Q: The target is a bacterial metallopeptidase family protein, or one domain of it: MRTPFEKVLRQAIDDLPGMFREALRNVAIVVENRPPDWLLEELGIPPGETLYGFYHGIPLPERSVLDSGNLPDKISVYRGPLEGDFRDPGELARQIRTTLLHEIGHYFGMDEEDLSRLGYE

The starting binder is a nanobody: EVQLVESGGGLVQPGRSLTLSCAASGFTTSKNFQGWYRQAPGKQRELVAAIYSGYSAYADSVKGRFTISRDNAKNSIYLQMNSLRPEDTALYYCAAGLRYPRDREKYWGQGTQVTVSS

Here is the predicted structure of the unmutated complex.
């Protein structure tokens, strides 16, 4: 049985454009409660602001001592901030979709202008 | 060493067609995001067509007229430009979004000029 948040997340994924949904074959989506403090500090996010998602580009070649496998890129989706800011399930789904579009954009090397030119916002 | 080389630009009359080519080396086109961008005089460079895996996307201004494609054997992408208009006049760039540990920047070719004029 999926949680209500995971049902909304699935809907948002299903509503992605095909190009973006295809990228998820190479990118793991991980639901976490909140962004870690170290990430907020690294990104310079001030107190009182938050982060709905974050693309992690995982370096492959620096693993020779500790592991032996390729790890996929990862997108964290932060449930706490999202549910806290978007109480309506329809609006939550739309915001999750927007978050995923922008974070998958990082996987592609797109910026916000590129997404806008393709009609994705 | 990553390299992108565009070709196929030229001077054409309105309504005619051109095919741009982009040969890639130093990476595999089939595994990465690629796009065609253009820059008209006095304007910012803008994305007009994108390809990733089996999917393509287009800016509204070129939908139905331009088609992006890939030839994996030649490690190349193409832009078929039909029904060309004067406003399509620009320097056209091939770009790749290459994945590095902390780098998500685009790599660019030198550009090929397309001029649409009577």
């Amino acid at each position: 049985m999926r949680t209500p948040f995971e049902k909304v997340l699935r809907q948002a994924i299903d509503d992605l454009p095909g190009m973006f949904r295809e990228a998820l074959r190479n990118v793991a989506i991980v639901v976490e409660n909140r962004p870690p403090d170290w990430l907020l500090e690294e990104l310079g996010i001030p107190p009182g602001e938050t982060l709905y998602g974050f693309y992690h580009g995982i370096p492959l070649p620096e693993r020779s001592v500790l592991d032996s496998g390729n790890l996929p890129d990862k997108i964290s989706v932060y449930r706490g901030p999202l549910e806290g800011d978007f109480r309506d399930p329809g609006e939550l789904a739309r915001q999750i979709r927007t978050t995923l579009l922008h974070e998958i954009g990082h996987y592609f090397g797109m910026d916000e202008e590129d997404l806008s030119r393709l009609g994705y916002e | 060493e990553v390299q992108l080389v565009e070709s196929g630009g030229g001077l054409v009359q309105p309504g005619r067609s051109l095919t741009l080519s982009c040969a890639a080396s130093g990476f595999t086109t089939s595994k990465n995001f690629q796009g065609w961008y253009r820059q008209a005089p006095g304007k910012q460079r803008e994305l007009v067509a994108a390809i990733y895996s089996g999917y393509s996307a287009y800016a509204d201004s070129v939908k139905g007229r331009f088609t992006i494609s890939r030839d994996n054997a030649k490690n190349s992408i193409y832009l078929q430009m039909n029904s060309l208009r004067p406003e399509d006049t620009a320097l056209y760039y091939c770009a790749a979004g290459l994945r590095y540990p902390r780098d998500r920047e685009k790599y660019w070719g030198q550009g090929t000029q397309v001029t649409v004029s009577s």

How does it sit?

A: Every structure and binding effect here is a model's presumably reasonable guess, not a measurement. Numbering runs sequentially along each chain, without an antibody scheme.

The binder's CDR2 lies against the target helix bearing Met19 and Glu22, while Phe33 in CDR1 meets target Phe108 and Met110. Framework residues face target Asp114, Arg117 and Leu118, and CDR3 reaches toward target Ile58 and Asp73.

Q: What does Y55N/R99P do?

A: This design comes out far behind the start in the prediction. Binder Tyr55 normally rests against target Gly18, Met19 and Glu22, while Arg99 in CDR3 hydrogen-bonds to the target's Ile58 backbone and pairs with its Asp73. The model cannot place the variant reliably, so neither substitution can be singled out.

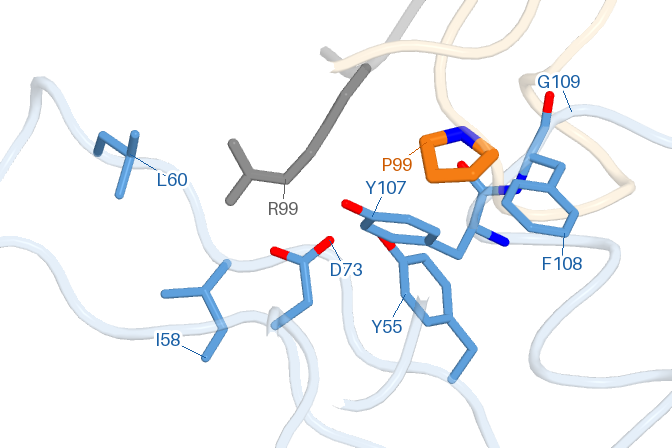
R99P overlaid on the earlier pose near target Ile58 and Asp73, with the old side chain gray, the new orange and target residues blue. The close-ups each come from a single predicted structure, whose polar contacts are dashed; the text goes by what most predictions agree on, which may be fewer bonds.

Q: And Y100T, in CDR3?

A: It is a better predicted binder and becomes the parent sequence, the base for further substitutions. Tyr100 has no consistent target contact, and threonine only grazes target Ile58 and Pro59, so the contacts do not explain the gain.

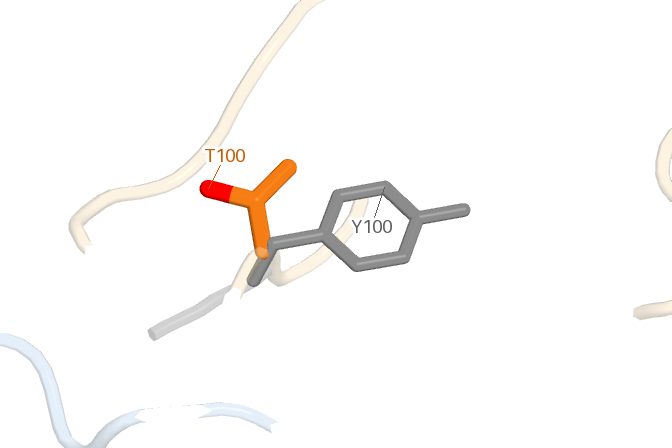
Y100T, with no target residue near enough to draw.

Q: How does F33Y/Y52W/Y55A fare?

A: Predicted binding is much weaker, with no dependable pose. All three positions contact the target in the parent sequence, where Tyr52 lies among target Met19, Glu22, Ala23, Tyr107 and Phe108. Changing these aromatics together may spoil the fit.

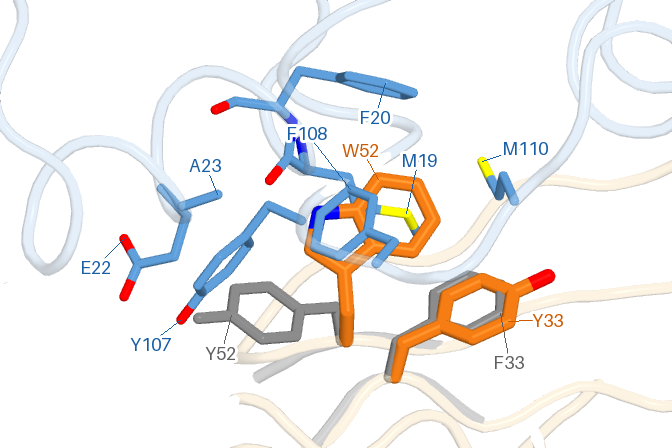
Y52W and F33Y overlaid on the earlier pose, near target Met19, Phe108 and Met110.

Q: What about F33W/Y58L/G97T?

A: It comes out ahead in the prediction, and all three substitutions carry forward. Trp33 keeps the contacts with target Phe108 and Met110, using a larger ring system. Where Gly97 in CDR3 hardly reaches target Phe108, threonine presses against it and hydrogen-bonds to its backbone. Position 58 in CDR2 stays peripheral. Binder Leu47 also gains target Met110, and binder Ala59 and Asp60 engage target Arg117. This design alone cannot apportion the credit.

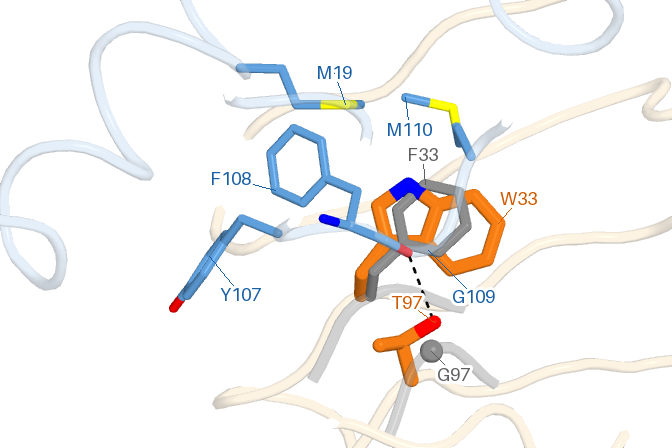
F33W and G97T beside target Phe108, Gly109 and Met110.

Q: What happens with L58V/R102M?

A: The design is superior by the score and becomes the parent sequence. Val58 skims target Leu118 but no longer Arg117, Met102 in CDR3 loses arginine's faint contact with target Ile58, and binder Lys106 stops packing against target Gly109. None of this accounts for the improvement.

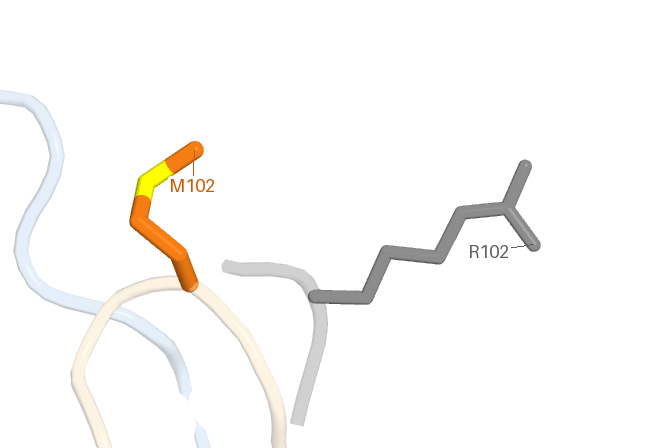
R102M, with the old binder overlaid on the new pose and no target residue close enough to show.

Q: How does R99Y compare?

A: It is a poorer predicted binder. In the current parent sequence, Arg99 lies against target Tyr107 and hydrogen-bonds to the target's Tyr55 and its His106 and Tyr107 backbone. Tyrosine keeps only the packing, suggesting that arginine's multiple hydrogen-bond donors matter.

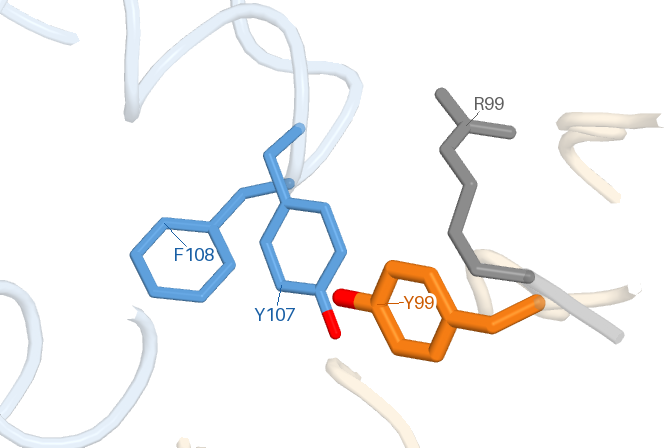
R99Y near target Tyr107 and Phe108, with the old binder overlaid on the new pose.

Q: And Y52P/P101N?

A: By the model, it is far less likely to bind, and its placement is uncertain. Pro101 in CDR3 has no stable target contact to lose, whereas proline at 52 removes a well-packed ring and could distort CDR2. That makes Y52P the likelier cause, though Asn101 might also reshape its loop.

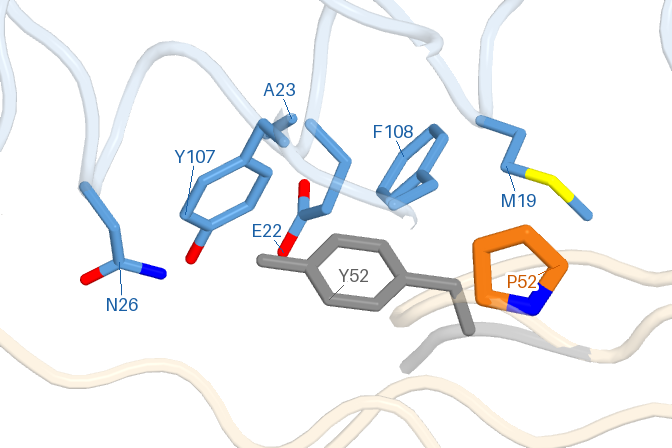
Y52P overlaid on the earlier pose, near target Met19, Asn26 and Phe108.

Q: What does W33I do?

A: It falls far behind the parent sequence in the prediction. Tryptophan spans target Phe108 and Met110, while isoleucine meets only Phe108. The short, branched side chain probably cannot cover this hydrophobic patch.

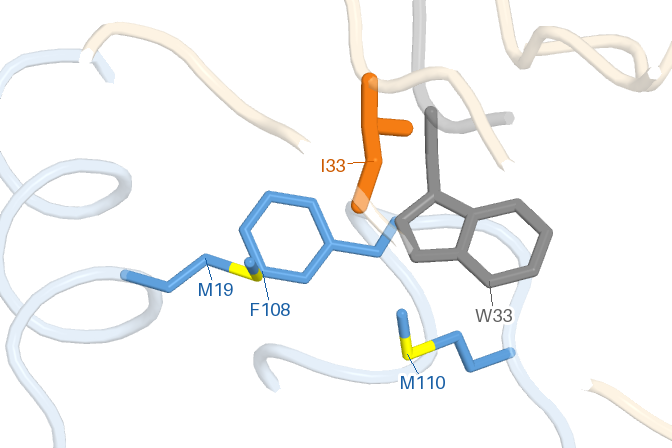
W33I beside target Met19, Phe108 and Met110.

Q: And W33L?

A: Predicted binding is weaker than for the parent sequence. Leucine reaches both target Phe108 and Met110, perhaps explaining why it costs less than isoleucine. However, binder Leu47 loses target Met110, and binder Arg99 approaches the like-charged target Arg63, although binder Lys106 regains its packing with target Gly109. Hydrophobicity alone seems insufficient at 33.

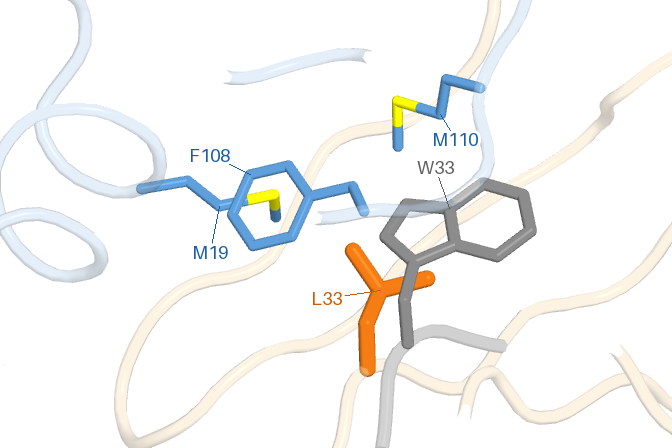
W33L beside target Met19, Phe108 and Met110.

Q: What comes of A50R/S53G?

A: This design is far inferior by the score and has no reliable pose. Ala50 in CDR2 sits just within reach of target Met19 and Leu118, where a long, charged arginine may fit badly. Glycine also removes the Ser53 hydroxyl, a likely source of the hydrogen bond to target Glu22. Either could be responsible.

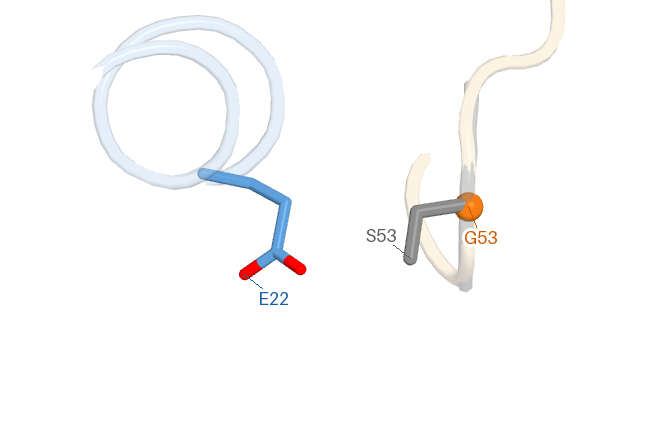
S53G overlaid on the earlier pose beside target Glu22.

Q: How about Y55T/S56W/R99S?

A: It is a much poorer predicted binder. Thr55 retains tyrosine's partners on the target helix, Trp56 only brushes target Met19 as serine does, and binder Ala50 settles against that methionine. The clearest loss is at 99, where serine lacks arginine's hydrogen bonds and scarcely reaches target Tyr107, though the other substitutions may contribute.

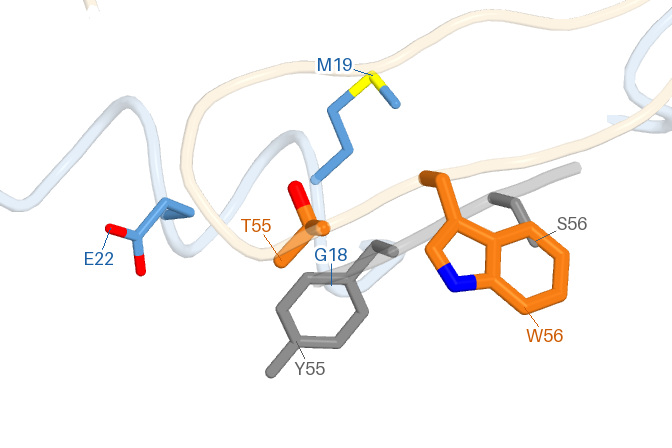
Y55T and S56W near target Gly18, Met19 and Glu22.

Q: What does W33Y/Y52M give?

A: Much weaker predicted binding. Tyr33 still meets target Phe108 and Met110, but Met52 keeps only target Phe108, giving up the target's Met19, Glu22, Ala23 and Tyr107 and the hydrogen bond to its Asn26. Binder Leu47 loses target Met110, while binder Ala50 gains target Met19. The missing ring at 52 plausibly matters, but its effect is not isolated.

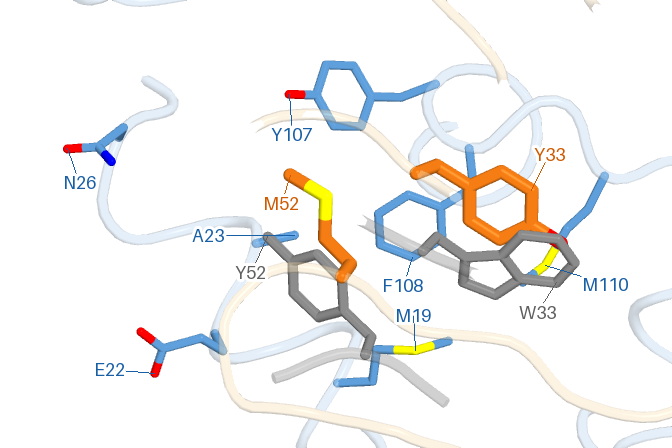
Y52M and W33Y among target Met19, Asn26, Phe108 and Met110.

Q: And T97A/R99K?

A: The prediction puts it far behind. Alanine loses threonine's hydrogen bond and most of its contact with target Phe108. Lysine stays positive but forms a salt bridge with target Asp73 in place of arginine's hydrogen bonds, apparently too little to offset the combined losses.

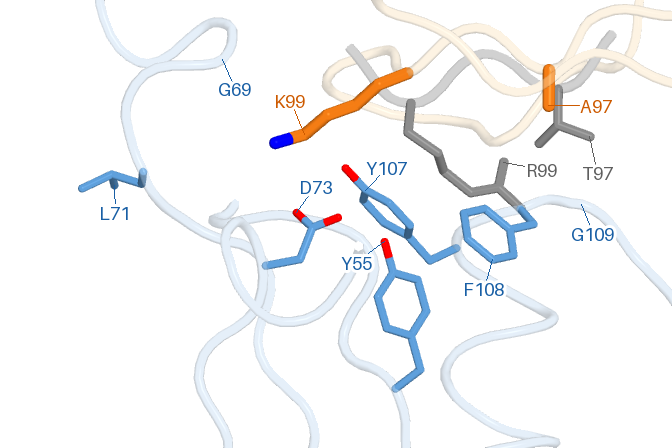
R99K and T97A near target Asp73, Tyr107 and Phe108.

Q: What about Y52F?

A: It is less likely to bind, by the model. Phenylalanine preserves most of the packing but loses target Tyr107 and the hydrogen bond to target Asn26. Binder Asp103 gains contact with target Ile58, yet the tyrosine hydroxyl appears to be worth more.

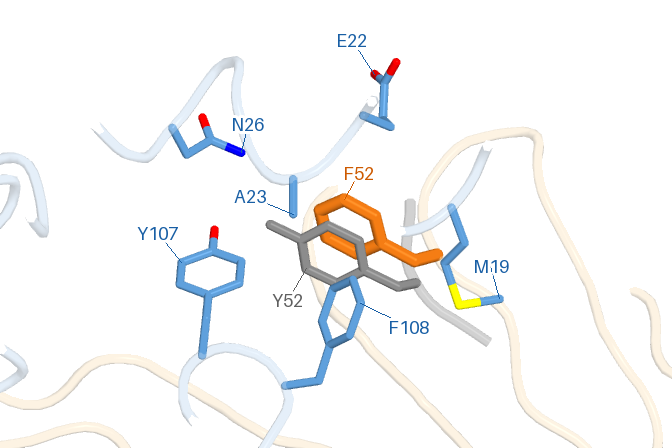
Y52F beside target Glu22, Asn26 and Tyr107.

Q: How does T97V fare?

A: By the score, it is inferior to the parent sequence. Valine has nearly threonine's shape and still lies against target Phe108, but has no hydroxyl to bond with its backbone. That points to the hydrogen bond as useful in itself.

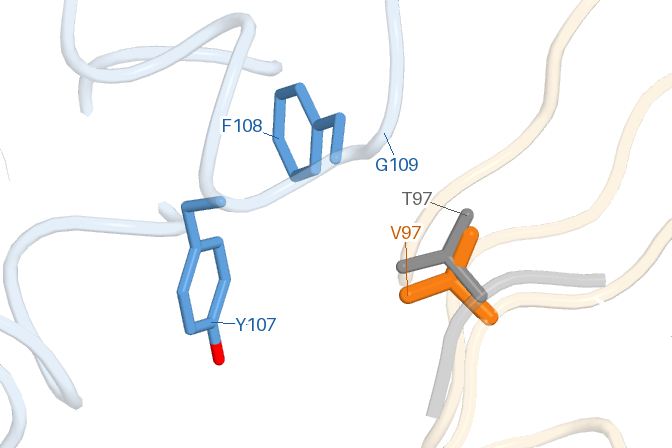
T97V beside target Tyr107, Phe108 and Gly109.

Q: And Y55N/A59F?

A: It comes out far behind in the prediction, without a trustworthy pose. Asparagine removes the binder ring covering target Gly18, Met19 and Glu22, while phenylalanine adds bulk where Ala59 meets target Arg117. Both designs containing Y55N fare badly, but each has another substitution.

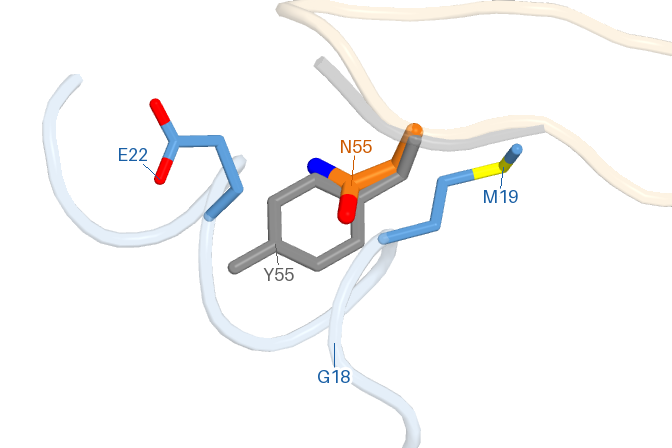
Y55N overlaid on the earlier pose near target Gly18, Met19 and Glu22.

Q: Which design is best overall?

A: The one carrying F33W/Y58V/G97T/Y100T/R102M, a far better predicted binder than the start, with a confidently modelled interface: EVQLVESGGGLVQPGRSLTLSCAASGFTTSKNWQGWYRQAPGKQRELVAAIYSGYSAVADSVKGRFTISRDNAKNSIYLQMNSLRPEDTALYYCAATLRTPMDREKYWGQGTQVTVSS

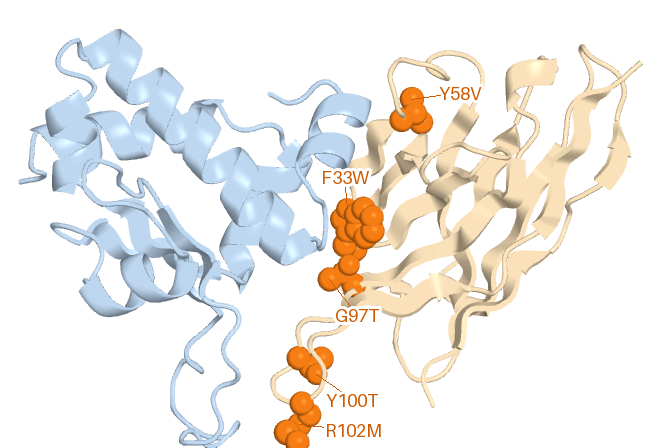
The whole final complex, target pale blue and binder pale orange, with side chains that differ from the start as orange spheres.

Q: What does this target want from a binder?

A: The predictions favor broad aromatic packing around target Phe108, supported by hydrogen bonds. On the binder, that means tryptophan at 33 across target Phe108 and Met110, and tyrosine at 52 with its hydroxyl toward target Asn26. Threonine at 97 and arginine at 99 supply bonds to the target backbone from His106 to Phe108.

The best design also keeps binder Ser53 and Tyr55 against target Glu22, and framework Tyr37, Glu46 and Leu47 along the target's Asp114 to Leu118 stretch, though none is tested alone.

The predictions argue against smaller aliphatic side chains at 33, removing the hydroxyl at 52 or 97, and replacing Arg99. Bulk at 50 or 59 and smaller residues at 55 also look risky, on the weaker evidence of combined substitutions.